# Designing a minibinder against acylphosphatase

Target, an acylphosphatase from Alphaproteobacteria: MSVRVIVRGHVQGVGFRAWTAATARSYQLSGWVRNRSDGTVEAIFHGDKDDVSAMLEACEDGPLAARVQAIDTETIDSGQIEPGFRQKPTLMTA

Starting binder, 90 residues: SAGLSEEELRRLRKRAFGIFMREVMRYLRRRGLAADDDDDDGAEAVARMSNDRFYRELRAQADALAEAFGDERFRERLRNILDEFRELVA

The two are predicted to dock like this:
Amino acid sequence: MSVRVIVRGHVQGVGFRAWTAATARSYQLSGWVRNRSDGTVEAIFHGDKDDVSAMLEACEDGPLAARVQAIDTETIDSGQIEPGFRQKPTLMTA
Amino acid sequence: SAGLSEEELRRLRKRAFGIFMREVMRYLRRRGLAADDDDDDGAEAVARMSNDRFYRELRAQADALAEAFGDERFRERLRNILDEFRELVA
């Protein structure tokens, strides 16, 4: 199962990306996480559907310093997701 | 403490406890072991603890739960919550 998420709230500058990578790896998920210039955090989670579900639930809290307000989730095609979980550079949005 | 008032520390302990308990309940639900309920009765008690006692007691609980289920990834998720707390209040 592969999902793309956009996490909104006070979610940048609070360790969200490092937390996401550690937590996703603890669930044996592949994918990536990055900041977006619009203040959101974007992630891809790929793996077992129950582990993806657990990761999405954990994202409702995030790291202790975060204040998550909303999570938009979209199921995607898994065909281009490399093994492992990584942090990516900030995406500059238009 | 990083200049946090006692009131702010109590809120932070309560938040960390809430996140900790949600991780525990999520873990148990995935294994079919827990009823679907919120338990916030303990939050006020743990909020009144010192930072050191809060950390030690929840860390001991995390270790006991992880040992009971034989699951190091679960231990790490619980410990990470507590380590974040300790860094914020250090």

The site spans a target helix carrying W19, A22, T23, S26 and Y27, an acidic helix running from D50 to D61, and the following loop, which presents P63 and L64. Binder helices 1 and 4 face it.

All structures and binding effects here are computed predictions, not laboratory measurements. Each variant is built on and compared with the reference, the best design so far.

## The L64 loop and its neighboring helices

Binder E84, in helix 4, touches target P63 and L64 and hydrogen-bonds to the L64 backbone. Is E84->I expected to enhance or reduce affinity?

Result: Expected to reduce it sharply. No reliable complex emerges, probably because isoleucine's side chain cannot make that hydrogen bond.

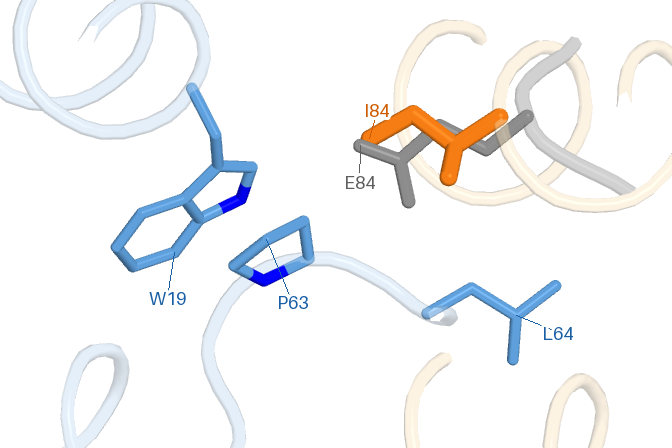
E84->I near target W19, P63 and L64, with the old side chain gray, the new one orange and the target's residues blue. Throughout, dashed lines are the polar contacts of just the one model drawn; the text follows the consensus of the predictions, so the two can differ.

Binder I19, in helix 1, rests against target D61 and L64. Is binding gained or reduced with I19->R?

Result: Greatly reduced, by prediction, with no settled placement. Although D61 is acidic, a long, charged side chain probably fits poorly against L64.

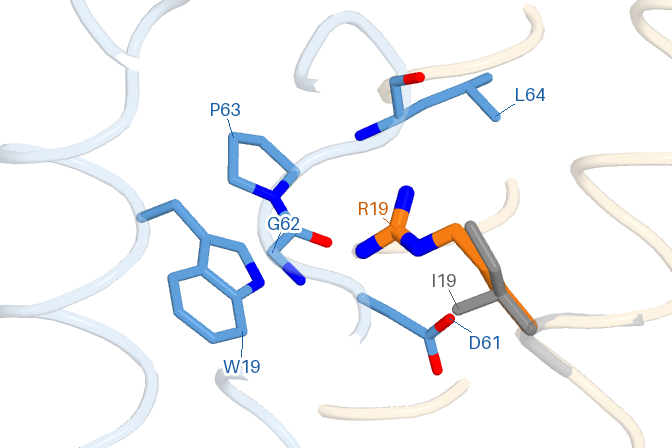
I19->R near target D61, P63 and L64.

Binder R26, in helix 1, lies along target A54, E57 and A58, forming a salt bridge with E57. Does R26->L help or hurt?

Result: It hurts badly in the model, leaving the binding mode uncertain. Leucine could cover the alanines but cannot pair with E57, which likely matters.

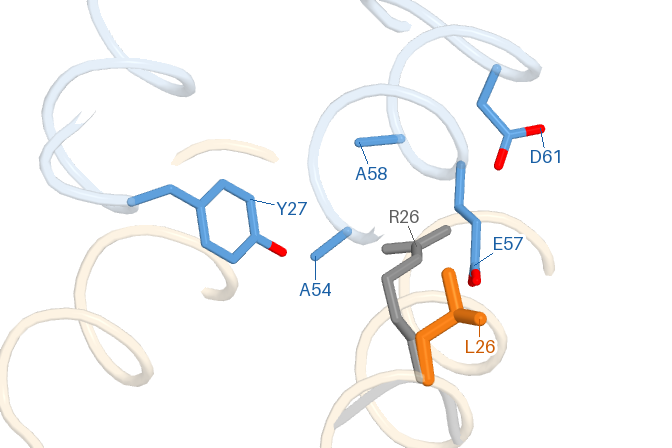
R26->L near target A54, E57 and A58.

Binder R77, in helix 4, contacts and hydrogen-bonds to target S26 and Y27. Would the R77->Y variant lose grip on the target?

Result: Yes, its predicted grip loosens greatly, and docking becomes unreliable. A stiff ring probably cannot reproduce arginine's reach and hydrogen bonds.

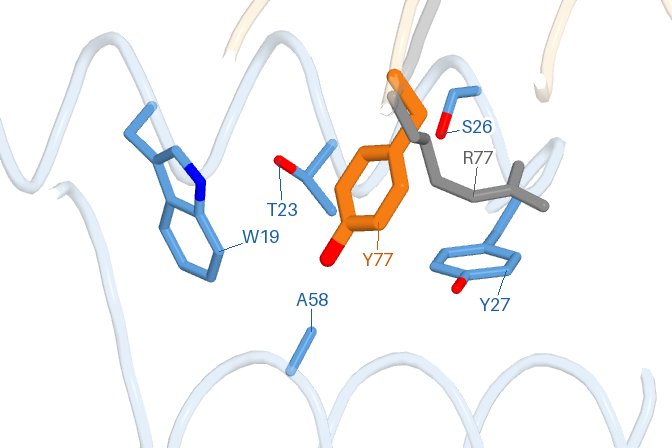
R77->Y near target T23, S26 and Y27.

Binder I19 touches target D61 and L64, E84 bonds to the L64 backbone, and R59 in helix 3 has no regular target contact. Rate I19->V/R59->A/E84->D: helps, hurts or neutral?

Result: Predicted to hurt severely, with no dependable complex. Aspartate may be too short to reach the backbone, but the replacements' effects cannot be separated.

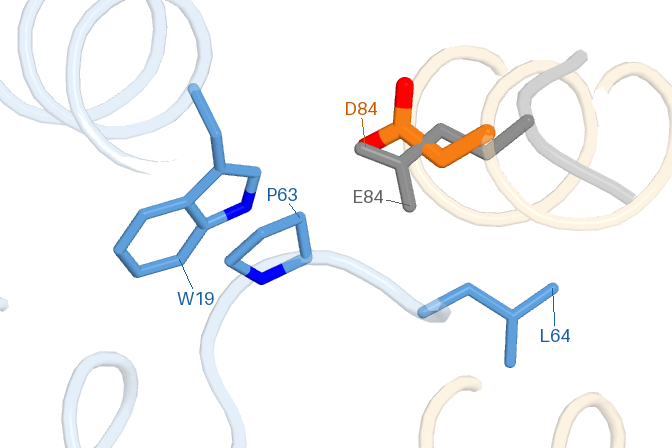
E84->D near target W19, P63 and L64.

## The binder's N-terminus and its two contact helices

Binder A2, in the opening loop, makes no lasting target contact. Would A2->S make the binder better?

Result: Probably, yes; predicted binding improves. S2 also stays off the target, so contacts do not explain the gain. This variant becomes the reference.

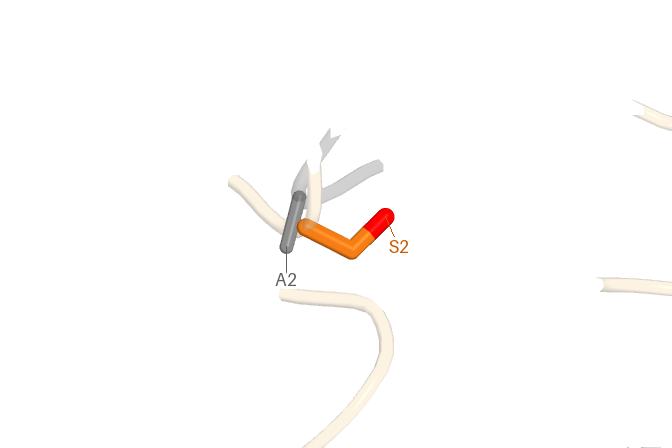
A2->S, with no target residue close enough to draw.

Binder L12 and A16, in helix 1, touch target L64, while R77 bonds to S26 and Y27. Is L12->W/A16->Y/R77->Q expected to enhance or reduce affinity?

Result: Expected to reduce it greatly, with no clear docking position. The large rings may crowd L64, and glutamine may fall short of arginine's partners.

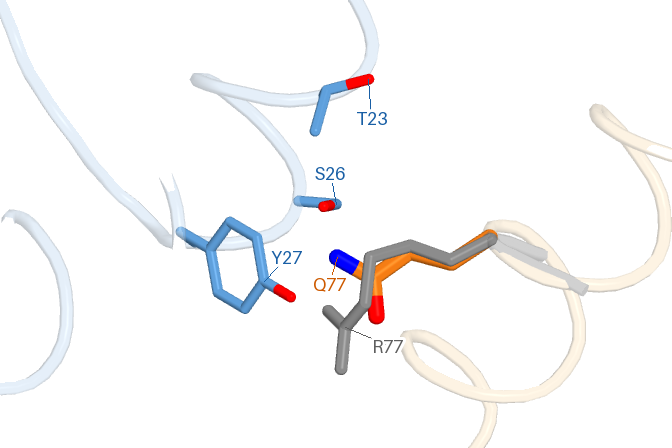
R77->Q near target T23, S26 and Y27.

Binder R15, in helix 1, hydrogen-bonds to the target backbone at D61, L64 and A66 and touches L64 and the like-charged R67. Binder R29 pairs with E57, and R73 touches S26 and bonds to Q28. Is binding gained or reduced with R15->Q/R29->P/R73->W?

Result: Heavily reduced, in the prediction, and the complex is poorly defined. Lost arginine interactions could be responsible, as could proline disrupting helix 1.

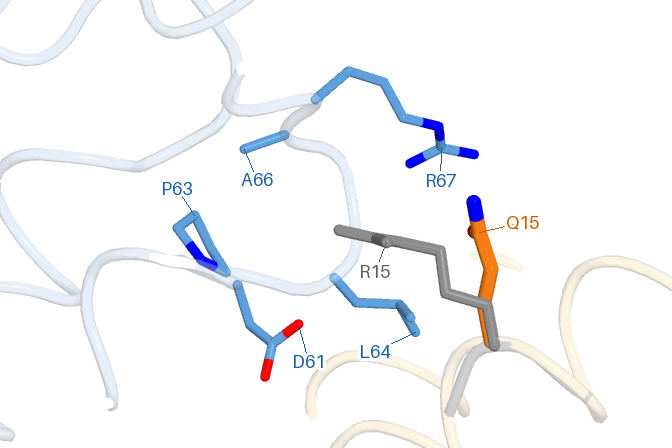
R15->Q near target D61, L64, A66 and R67.

## Around target W19 and A22

Binder N80, in helix 4, has no consistent target contact. Does N80->M help or hurt?

Result: Neither; predicted binding is about the same. M80 reaches target W19, A22 and T23, a reasonable surface for a flexible nonpolar chain, but added contact alone brings no evident gain. The reference keeps N80.

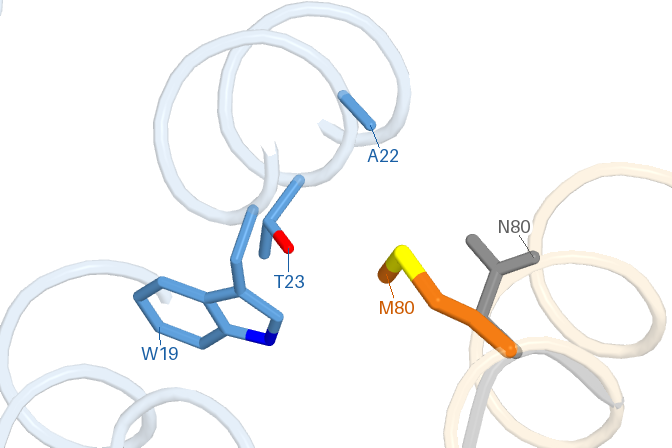
N80->M near target W19, A22 and T23.

Binder I19 sits against target D61 and L64, while E76 and N80 in helix 4 lack steady partners. Would the I19->V/E76->F/N80->M variant lose grip?

Result: No, its predicted grip tightens, and it becomes the reference. V19 retains both contacts, F76 covers target A22 and S26, and M80 meets W19. Binder R15 adds a bond to the P63 backbone, while L12 and F85 lose touch with L64, and L88 with A65.

F76 and M80 may together bury more nonpolar surface, though no single replacement can take the credit. Valine's presence here also suggests that R59->A or E84->D lay behind the earlier loss with I19->V/R59->A/E84->D.

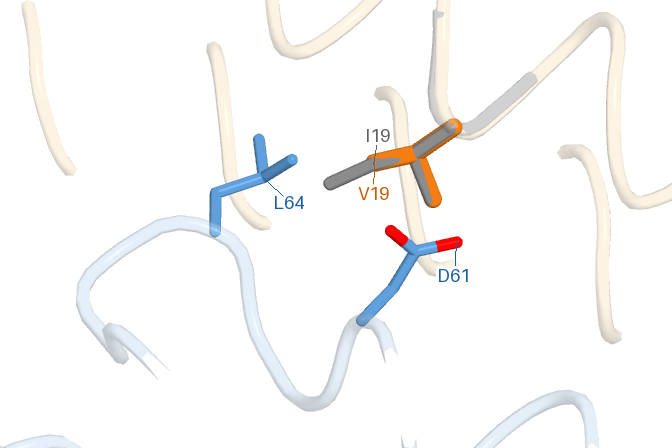
I19->V near target D61 and L64.

## The binder's framework

Binder M21 (helix 1), R48 (helix 2) and V89 (helix 4) make no sustained target contact. Rate M21->R/R48->E/V89->T: helps, hurts or neutral?

Result: Predicted to hurt greatly, with no trustworthy placement. Contacts offer no explanation; the changes in charge and polarity might disturb the binder's own fold.

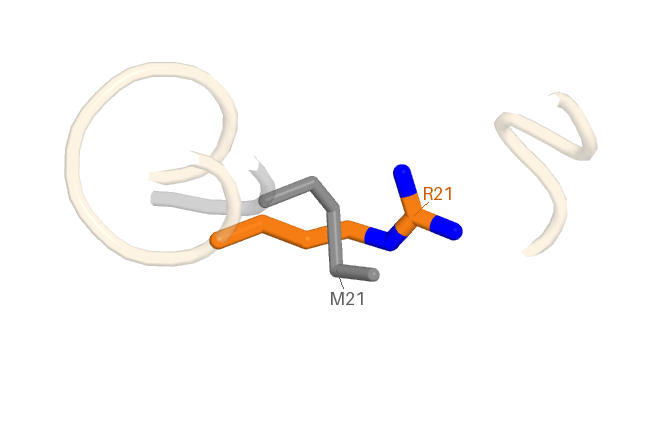
M21->R, with no target residue close enough to draw.

Binder F17, in helix 1, does not regularly touch the target. Would F17->L make the binder better?

Result: Probably not; predicted binding looks unchanged. L17 likewise stays clear, and one hydrophobic residue apparently substitutes for another. The reference keeps F17.

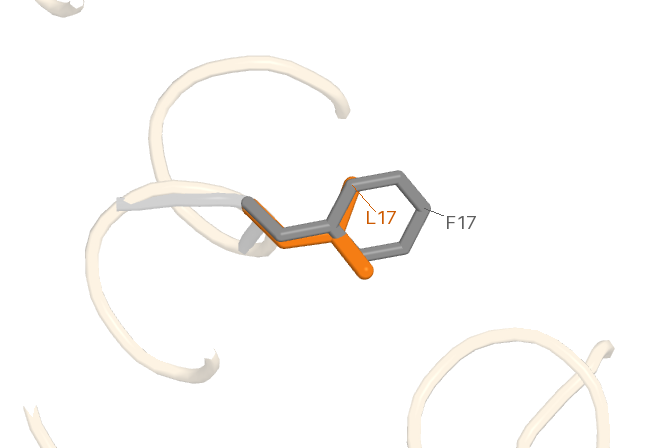
F17->L, with no target residue close enough to draw.

Binder D41, in helix 2, has no steady target partner. Is D41->E expected to enhance or reduce affinity?

Result: Expected to do neither. E41 preserves the charge and remains off the target. Hydrogen bonds appear from binder E23 to Y27 and from R77 to the S26 backbone, without evident benefit. The reference stands.

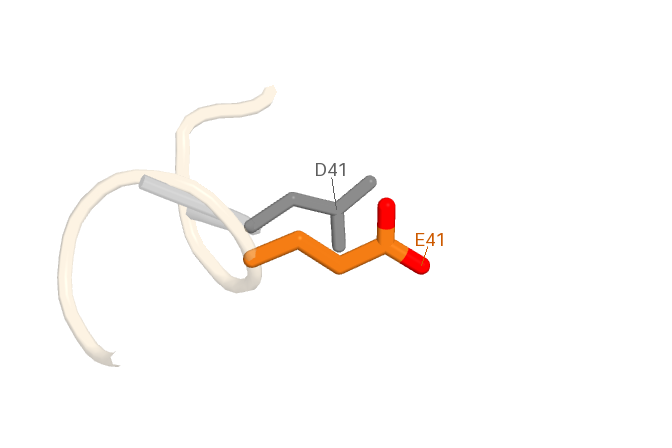
D41->E, with no target residue close enough to draw.

## The polar contacts and their surroundings

Along helix 4, binder R73 bonds to target Q28, R77 to S26 and Y27, and E84 to the L64 backbone. Is binding gained or reduced with R73->G/R77->I/E84->A?

Result: Sharply reduced in the model, which finds no convincing complex. None of the new side chains can hydrogen-bond, and glycine may also weaken the helix.

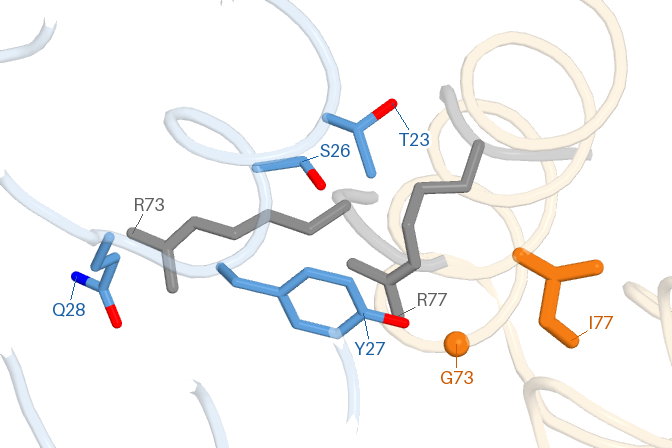
R77->I and R73->G near target S26, Y27 and Q28.

Binder R15 bonds to the target backbone at D61, P63, L64 and A66. R30, in helix 1, pairs with D51 and touches A54, and F76 covers A22 and S26. Does R15->N/R30->M/F76->E help or hurt?

Result: It is predicted to hurt badly, leaving the placement unresolved. Shorter reach at 15, lost charge at 30 and the missing ring at 76 could each contribute.

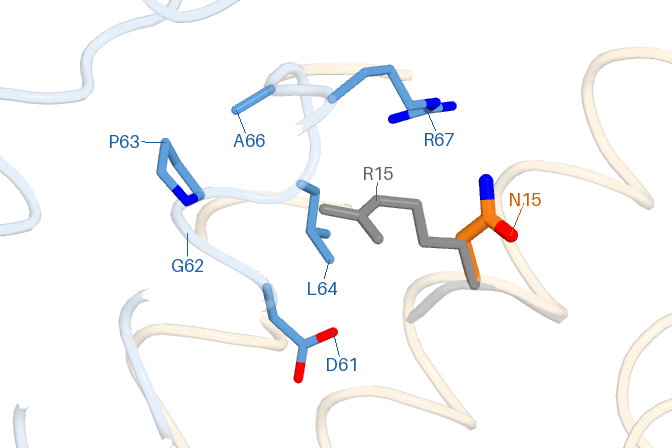
R15->N near target D61, P63, L64 and A66.

Binder R79, in helix 4, makes no persistent target contact. Would the R79->Y variant lose grip?

Result: Yes, its predicted grip loosens greatly. Y79 does not engage the target either, yet binder R26 loses contact with A58, R30 with A54, and R77 its hydrogen bond to S26. The effect seems indirect, perhaps a shift in how the helices sit.

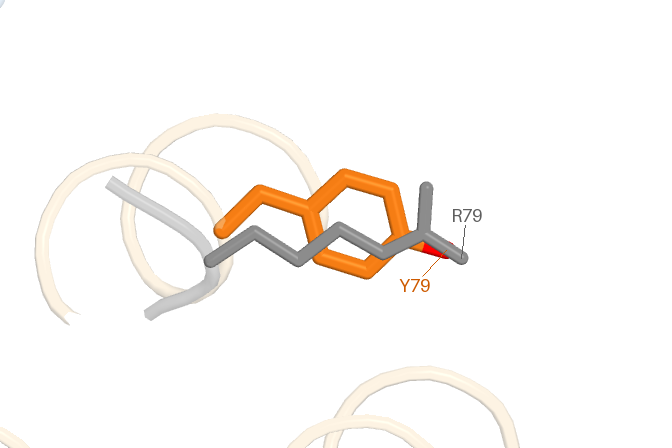
R79->Y, with no target residue close enough to draw.

Binder F69, in helix 3, has no stable contact with the target. Rate F69->L: helps, hurts or neutral?

Result: Predicted to be neutral. L69 stays off the target and probably preserves enough hydrophobic character. A bond from binder E23 to Y27 appears without a clear gain, and the reference stands.

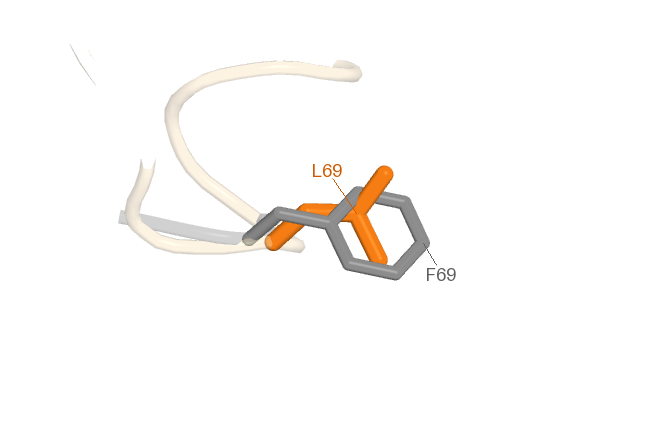
F69->L, with no target residue close enough to draw.

## What this target wants

The best design carries A2->S/I19->V/E76->F/N80->M. Its interface is confidently modelled, and it is predicted to bind better than the starting binder.

Final sequence: SSGLSEEELRRLRKRAFGVFMREVMRYLRRRGLAADDDDDDGAEAVARMSNDRFYRELRAQADALAEAFGDERFRFRLRMILDEFRELVA

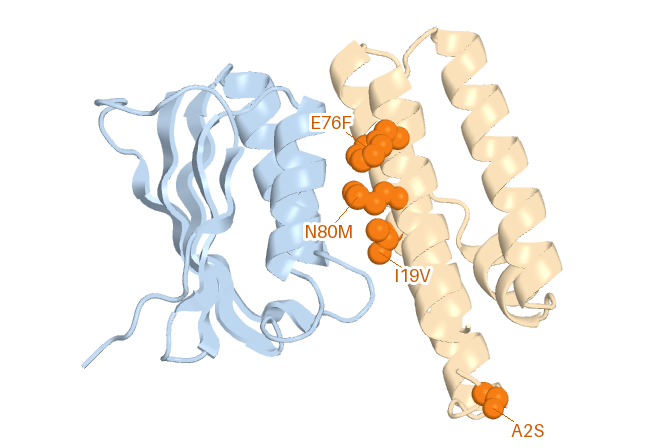
The final complex, with the target pale blue, the binder pale orange and side chains that differ from the start as orange spheres.

The predictions favor long, polar side chains at the binder's main anchors. Single replacements support R26 against target E57, R77 against S26 and Y27, and E84 against the L64 backbone. Binder R22, R29 and R30 add salt bridges to the acidic helix, R15 holds the loop backbone, and R73 bonds to Q28, though none of these is tested alone.

Around target L64, the models favor compact nonpolar residues, with binder A16 and V19 joined by L88. Larger hydrophobic residues, F76 and M80, suit the surface at target A22 and W19, with a predicted gain seen only in combination with V19.

The predictions argue against arginine at binder position 19 and against trading the polar anchors for hydrophobic or shorter side chains. Away from the interface, conservative replacements look tolerable, but changes such as R79->Y can cost predicted binding without touching the target.